Student: This site mixes positive and negative charges with exposed aromatic rings. How can an antibody satisfy the polar groups while covering the greasy ones? The target is a Cro/C1-type helix-turn-helix DNA-binding domain protein.

Target sequence: MLMVVDIKLREILEKRGHSGKPYRQLAQEIGISHVPLWKMLNGEPYNPSLEMLDKICTFLRCQPGDILRRRR

Starting antibody: VH: QVQLVQSGAEVKKPGASVKVSCKASGYTFTSYTINWVRQAPGQGLEWMGLINPSTGSTNYAQKLQGRVTMTTDTSTSTAYMELRSLRSDDTAVYYCARLEDPYGFAYWGQGTLVTVSS VL: DIQMTQSPSSLSASVGDRVTITCKASQNIDVDLGWYQQKPGKAPKRLIYSGNTLDSGVPSRFSGSGSGTEFTLTISNLQPEDFATYYCQQNHIKPFTFGQGTKLEIK

A model of the two together, with the target as the first chain:
């Protein structure tokens, strides 16, 4: 049985006013590599580390639960 | 060496469904999405959607929403694309392709001709 | 969605010519554009990724340039095997859309 946690990063970026920003610029502002960010934005397989989640949440002023959603 | 091998050609009547398979080898299947692209005779390439094999998450082209289902079987490293309620304008060659991060599609299946004849 | 518009839709040229195909994106895609060659009955073959990087085994007579919204594919010293249809495709943000294609015919 597949238990899945989705990364809903694009949605929270829109809520925090970052729509339309090129992902390379966004990665620089967050302080992460652009390839992981591109993967998370486009639904490619990626398991972010707790450190990466912390950087994203610091930038967006949000909680990990605002980014992650468990299906079922 | 990365290979994507698709199921054989199909002939269908309007209203039927088709399910095309794409067996992957030579890489870790769950590390890349499988994207589906179709091409009607004499026409260009049309991105249909993708599936993430590690999560089962899908994203479909808006015009196909509600008619397409993409699935995977990780135990056999196989992706599937099912298109329902077939119409004559669904006649096309259907390709699977592996997305290379932000670098596009280096690896394609050989294509599967689906003919929808009225 | 990002729309990709190629020009021209078709062209004819002679062996030895230099041809240029243009692709315009409806919004900024940085350098996230690939060029593909497709011959009849075959799957597309990636020629160029990231706007200007040649894929392995692609002859150096192919080159790509551009960033942002305007990109070009140039084929120098056109060869008979270059007779094909060419597509651009953006992989900046899903859905990963293709241009409508450019059919290159050799006179």
């Amino acid at each position: 049985m597949l238990m899945v946690v989705d990364i809903k990063l694009r949605e929270i970026l829109e809520k925090r006013g970052h729509s339309g920003k090129p992902y390379r610029q966004l990665a620089q502002e967050i302080g992460i590599s652009h390839v992981p960010l591109w993967k998370m934005l486009n639904g490619e397989p990626y398991n972010p580390s707790l450190e990466m989640l912390d950087k994203i949440c610091t930038f967006l002023r949000c909680q990990p639960g605002d980014i992650l959603r468990r299906r079922r | 060496q990365v290979q994507l091998v698709q199921s054989g050609a199909e002939v269908k009547k309007p209203g039927a469904s088709v399910k095309v398979s794409c067996k992957a080898s030579g890489y870790t299947f769950t590390s890349y999405t499988i994207n589906w692209v179709r091409q009607a005779p004499g026409q260009g390439l049309e991105w249909m959607g993708l599936i993430n094999p590690s999560t089962g998450s899908t994203n479909y082209a808006q015009k196909l929403q509600g008619r397409v289902t993409m699935t995977t079987d990780t135990s056999t490293s196989t992706a599937y694309m099912e298109l329902r309620s077939l119409r004559s304008d669904d006649t096309a060659v259907y390709y699977c392709a592996r997305l290379e991060d932000p670098y596009g599609f280096a690896y394609w299946g050989q294509g599967t001709l689906v003919t929808v004849s009225s | 969605d990002i729309q990709m518009t190629q020009s021209p839709s078709s062209l004819s040229a002679s062996v030895g010519d230099r041809v240029t195909i243009t692709c315009k994106a409806s919004q900024n895609i940085d350098v996230d554009l690939g060029w593909y060659q497709q011959k009849p009955g075959k799957a597309p073959k990636r020629l160029i990724y990231s706007g200007n990087t040649l894929d392995s085994g692609v002859p150096s007579r192919f080159s790509g340039s551009g960033s942002g919204t305007e990109f070009t594919l140039t084929i120098s010293n056109l060869q008979p095997e270059d007779f094909a249809t060419y597509y651009c495709q953006q992989n900046h943000i899903k859905p990963f859309t293709f241009g409508q294609g450019t059919k290159l015919e050799i006179k």

Tutor: All structures and outcomes here are computed predictions, untested by experiment. Numbering is sequential along each chain. Initially, the third loops of both antibody chains surround target Trp38. Light Asp30 and Asp32 pair with target Arg24, while the heavy chain reaches target Glu44, Pro45 and Arg71.

Student: What happens with glycine in place of heavy Pro53 and glutamine in place of light Asp32?

Tutor: The modelled interface deteriorates. Light Asp32 hydrogen-bonds to target Tyr23 and forms a salt bridge with Arg24, whereas neutral glutamine only grazes Trp38. Heavy Gly53 brushes the target's N-terminus, where proline has no steady contact. The lost charge is a plausible cause, but glycine may also loosen its loop.

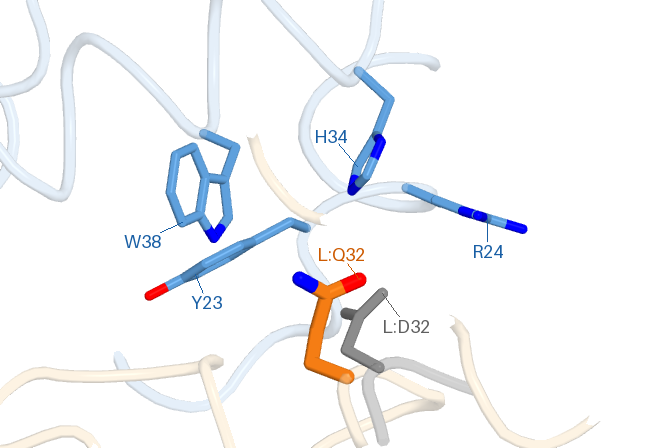
Glutamine in place of light Asp32 near target Tyr23, Arg24 and Trp38, with the old side chain gray, the new one orange and target residues blue. These views use one predicted model apiece and draw its polar contacts as dashes; the text follows the consensus of the predictions, so the two can differ.

Student: And aspartate in place of light Asn91?

Tutor: It deteriorates sharply. This third-loop asparagine hydrogen-bonds to target Trp38 through its backbone, and with aspartate the model cannot place the antibody reliably. Aspartate has the same backbone, so the contact does not explain this; perhaps the charge unsettles the loop.

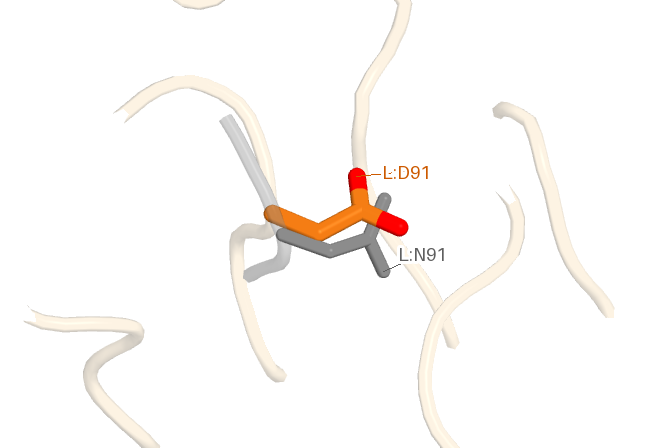
Aspartate in place of light Asn91, with no target residue near enough to draw.

Student: What about tryptophan in place of heavy Tyr32?

Tutor: Here the modelled interface deteriorates. The first-loop tyrosine only skims target Glu44 and Pro45, yet tryptophan leaves the binding position uncertain. The larger ring may fit poorly, though such faint contacts say little.

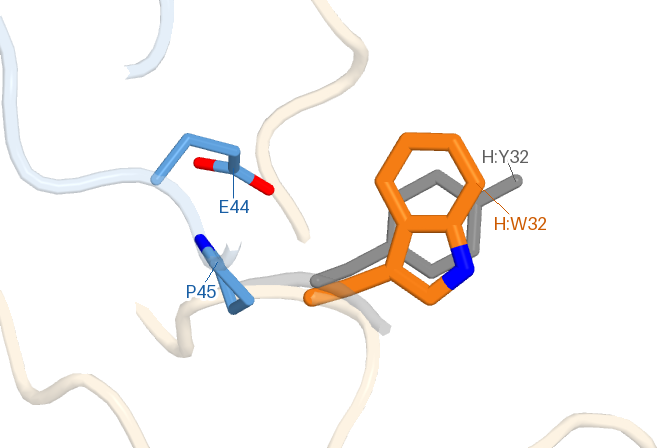
Tryptophan in place of heavy Tyr32, beside target Glu44 and Pro45.

Student: Isoleucine in place of heavy Thr55?

Tutor: The result is a deterioration. This second-loop position keeps its backbone hydrogen bond to target Arg71, but trades contact with Val4 for Met3. A small polar side chain may suit this edge better. The starting antibody remains the best design so far.

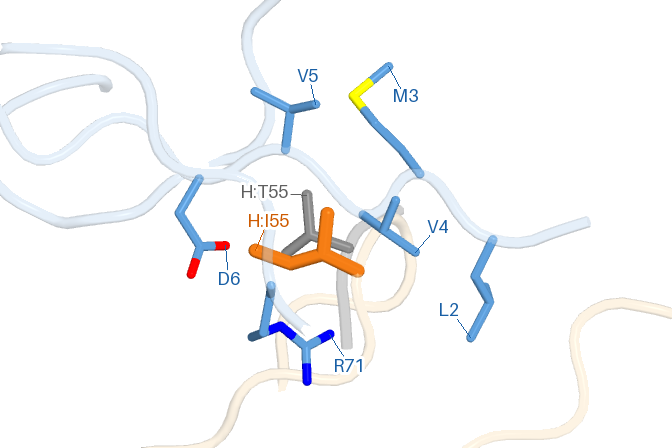
Isoleucine in place of heavy Thr55, near target Met3, Val4 and Arg71.

Student: Suppose the heavy chain takes isoleucine in place of Ser54 and serine in place of Gly56, and the light chain asparagine in place of Asp32 and tyrosine in place of His92?

Tutor: Together they make the modelled interface deteriorate. Both heavy positions remain marginal, near target Leu2. Light Tyr92 gains hydrogen bonds to target Lys21, Tyr23 and Asn42 but loses histidine's bond to Trp38. Light Asn32 still rests against target Tyr23, without the hydrogen bond or the Arg24 salt bridge. That loss may matter, but no mutation is isolated.

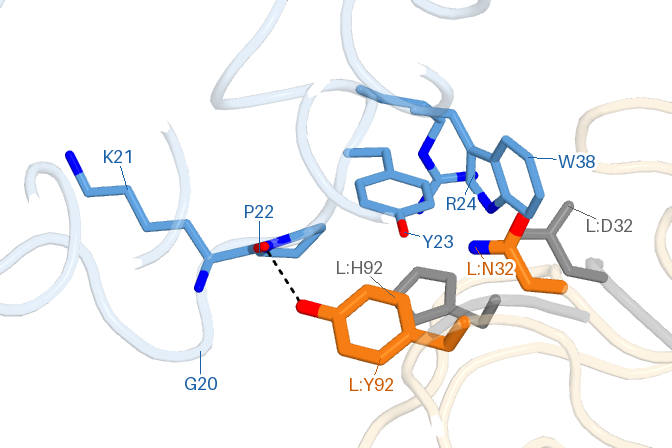
Tyrosine in place of light His92 and asparagine in place of light Asp32, near target Lys21, Tyr23, Arg24 and Trp38.

Student: How does phenylalanine in place of heavy Asn52 fare?

Tutor: The modelled interface deteriorates. Asparagine hydrogen-bonds to the backbone of target Gly43 and lies against Pro45; phenylalanine keeps only the latter contact. The antibody shifts, and heavy Thr33 and Thr55 lose their bonds to target Glu44 and Arg71. The small amide probably helps position this side.

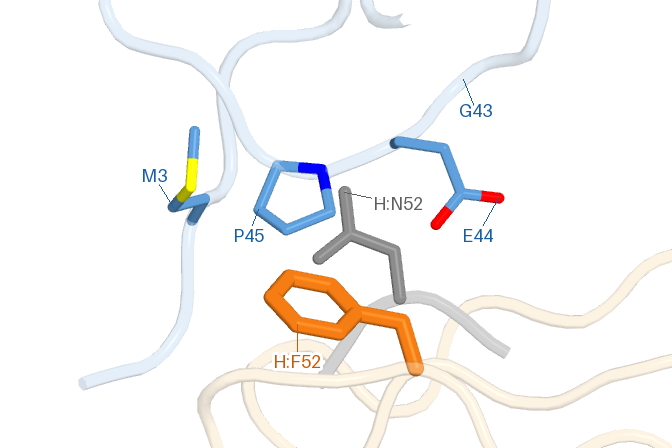
Phenylalanine in place of heavy Asn52, beside target Gly43, Glu44 and Pro45.

Student: What about asparagine in place of heavy Ser31, serine in place of heavy Thr33, glutamate in place of light Asp30 and tyrosine in place of light Val31?

Tutor: The modelled interface improves, making this the best design so far, with all four carried forward. Light Glu30 keeps the salt bridge to target Arg24, adds hydrogen bonds to the Tyr23 and Arg24 backbone, and touches Pro22. Light Tyr31 leans on that arginine, which valine hardly reaches. Heavy Ser33 keeps the bond to target Glu44, and heavy Asn31 stays peripheral. The longer acid and added ring may outweigh lost contacts at target Lys39 and Asn42, but the credit belongs to the group.

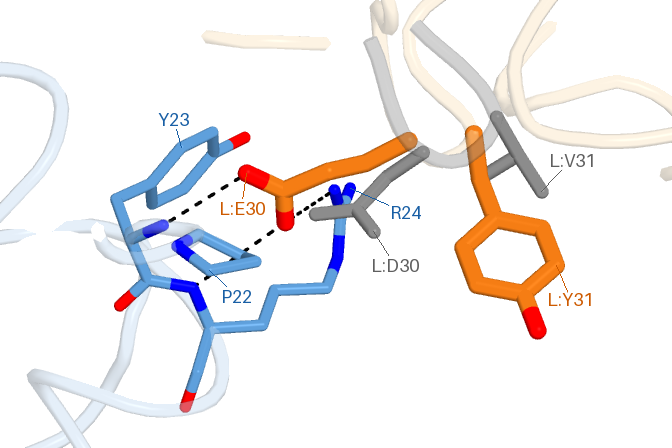
Glutamate in place of light Asp30 and tyrosine in place of light Val31, beside target Pro22, Tyr23 and Arg24.

Student: On that design, leucine in place of heavy Thr55?

Tutor: It brings a deterioration. Like isoleucine, leucine touches target Met3 and preserves the backbone bond to Arg71. Extra hydrophobic bulk apparently does not pay here.

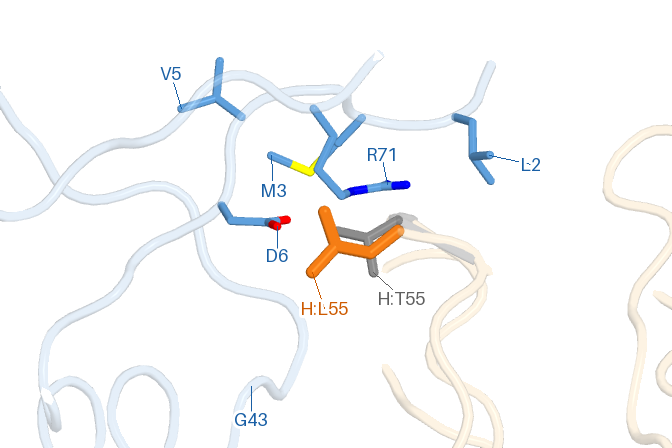
Leucine in place of heavy Thr55, near target Met3 and Arg71.

Student: Consider tyrosine in place of heavy Asn52 and, on the light chain, isoleucine in place of Asp32, glutamate in place of Ile93 and asparagine in place of Lys94.

Tutor: The modelled interface deteriorates greatly, and no trustworthy arrangement emerges. The original residues contact target Gly43, Arg24, Arg10 and Asn42, respectively. Disturbing so many anchors may be too much, but blame cannot be divided.

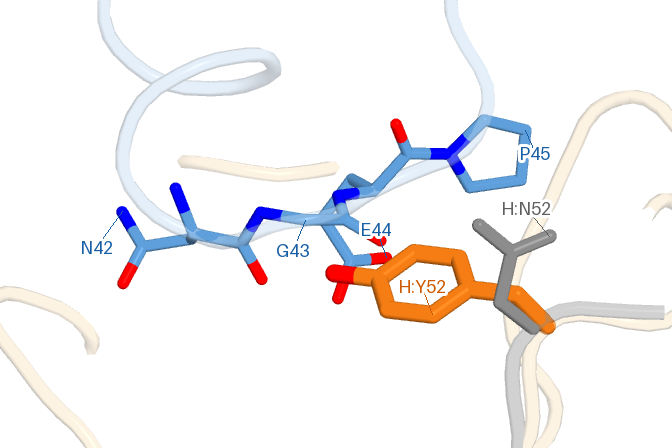
Tyrosine in place of heavy Asn52, overlaid on the earlier design's pose near target Gly43, Glu44 and Pro45.

Student: And glutamate in place of both heavy Asp101 and light Asp32?

Tutor: The deterioration is large, with no dependable placement. Heavy Asp101, in the third loop, sits against target Trp38 and Lys39, close to the like charge of Glu44. Light Asp32 serves target Tyr23 and Arg24. Both charges are preserved, so added length at either position may be the trouble.

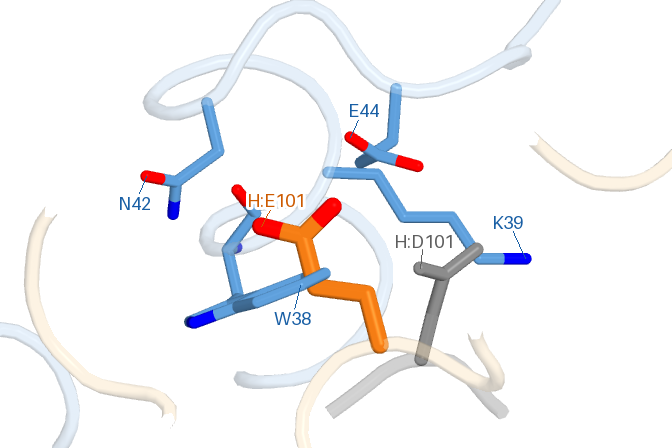
Glutamate in place of heavy Asp101, overlaid on the earlier design's pose near target Trp38, Lys39 and Glu44.

Student: Glutamine in place of heavy Ser33, with methionine in place of light Asp32?

Tutor: That pair makes the modelled interface deteriorate severely, leaving the docking unresolved. Glutamine may be too long to reproduce serine's bond to target Glu44, and methionine cannot form a salt bridge with Arg24. Either could be responsible.

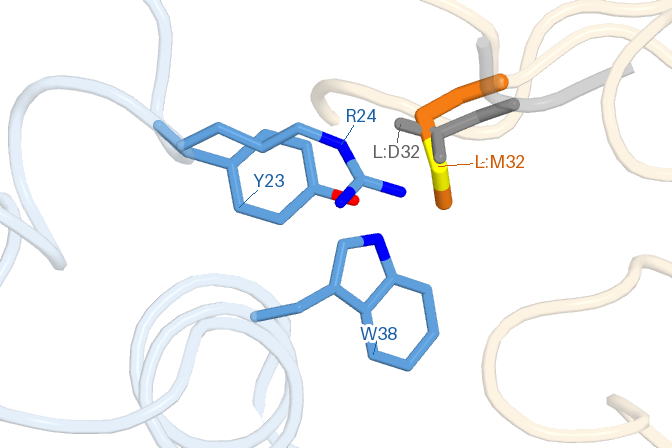
Methionine in place of light Asp32, near target Tyr23, Arg24 and Trp38.

Student: What of lysine in place of heavy Leu50 and valine in place of heavy Leu99?

Tutor: The modelled interface improves, and both enter the best design so far. Heavy Leu50 scarcely meets target Glu44, whereas lysine forms a salt bridge with it and hydrogen-bonds to the Asn42 backbone. Heavy Val99 stays against target Trp38 but lets go of Glu44. Heavy Asp101 also leaves that acid and regains its salt bridge with target Lys39. Better charge matching is a likely explanation, though neither mutation appears alone.

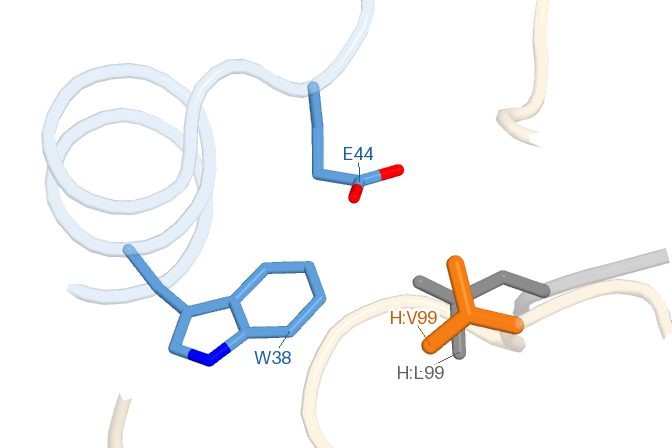
Valine in place of heavy Leu99, near target Trp38 and Glu44.

Student: Now glutamine in place of heavy Asn52, threonine in place of heavy Ser57, isoleucine in place of light Asn28 and valine in place of light Tyr31?

Tutor: With these, the modelled interface deteriorates. Heavy Gln52 keeps the bond to target Gly43 and adds contact with Glu44, while heavy Thr57 gains a bond to Arg71. Light Ile28 loses a faint touch on target Pro22, and light Val31, like tyrosine here, only brushes Arg24. Light His92 swaps its backbone bond from target Trp38 to Asn42. These contacts offer no clear explanation.

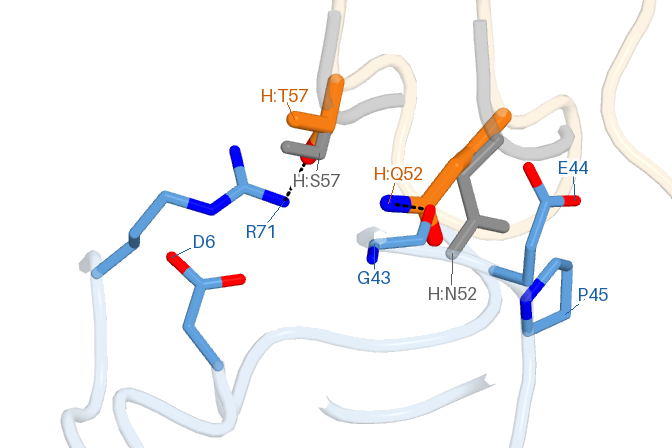
Glutamine in place of heavy Asn52 and threonine in place of heavy Ser57, near target Gly43, Glu44, Pro45 and Arg71.

Student: And tyrosine in place of light His92, alone?

Tutor: The modelled interface improves, so tyrosine joins the best design so far. It gives up histidine's contact with target Pro22, but retains the Tyr23 contact and the backbone bond to Trp38. It adds hydrogen bonds to the Tyr23 backbone and Asn42, which probably explains the gain. Its earlier setback may therefore reflect the accompanying mutations or the different background.

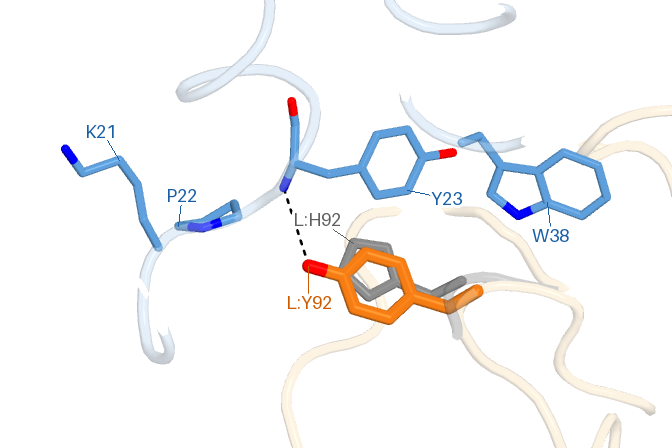
Tyrosine in place of light His92, near target Pro22, Tyr23 and Trp38.

Student: Glutamine in place of light Ile93 and phenylalanine in place of light Lys94?

Tutor: The modelled interface holds about level, and neither is kept. Glutamine hydrogen-bonds to target Arg10, which isoleucine simply rests against. Phenylalanine preserves lysine's contacts with target Asn42, including a backbone bond that needs no particular side chain.

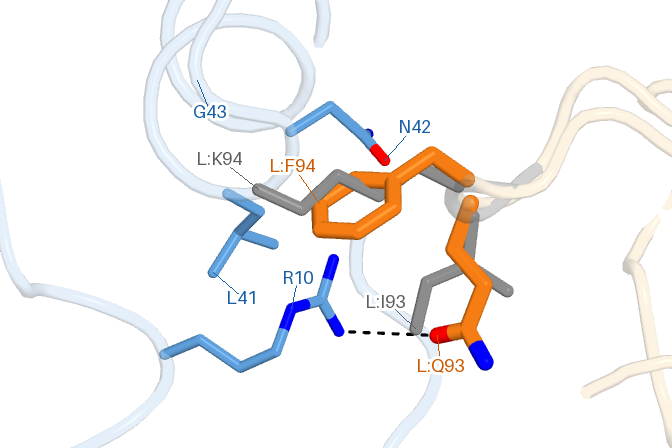
Glutamine in place of light Ile93 and phenylalanine in place of light Lys94, near target Arg10 and Asn42.

Student: Which design is best overall?

Tutor: The one combining heavy Asn31, Ser33, Lys50 and Val99 with light Glu30, Tyr31 and Tyr92. Its modelled interface is confidently predicted and greatly improved over the start.

Final sequence: VH: QVQLVQSGAEVKKPGASVKVSCKASGYTFTNYSINWVRQAPGQGLEWMGKINPSTGSTNYAQKLQGRVTMTTDTSTSTAYMELRSLRSDDTAVYYCARVEDPYGFAYWGQGTLVTVSS VL: DIQMTQSPSSLSASVGDRVTITCKASQNIEYDLGWYQQKPGKAPKRLIYSGNTLDSGVPSRFSGSGSGTEFTLTISNLQPEDFATYYCQQNYIKPFTFGQGTKLEIK

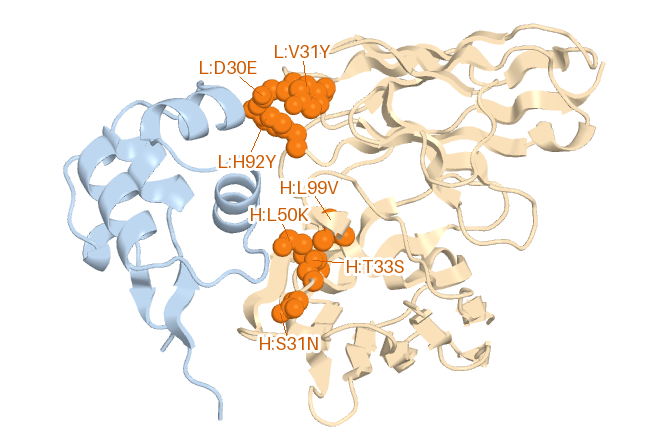
The final complex, with the target pale blue, the antibody pale orange and side chains differing from the start as orange spheres.

Student: So what does this target want?

Tutor: The predictions favor matched charges around a covered Trp38. Target Tyr23 and Arg24 suit acids at light 30 and 32, with tyrosines at light 31 and 92. Target Glu44 suits lysine at heavy 50 and a small hydroxyl at heavy 33, while target Lys39 pairs with heavy Asp101. Nonpolar heavy Val99, heavy Pro102 and light Phe96 shelter the tryptophan, and heavy Asn52 secures the target's Gly43 backbone. Light 93 and 94 appear more tolerant.

The predictions discourage charge at light 91, rings at heavy 52, tryptophan at heavy 32 and larger hydrophobic side chains at heavy 55. Every design replacing light Asp32 also fares worse, though always alongside other mutations, so keeping that short acid is the cautious choice.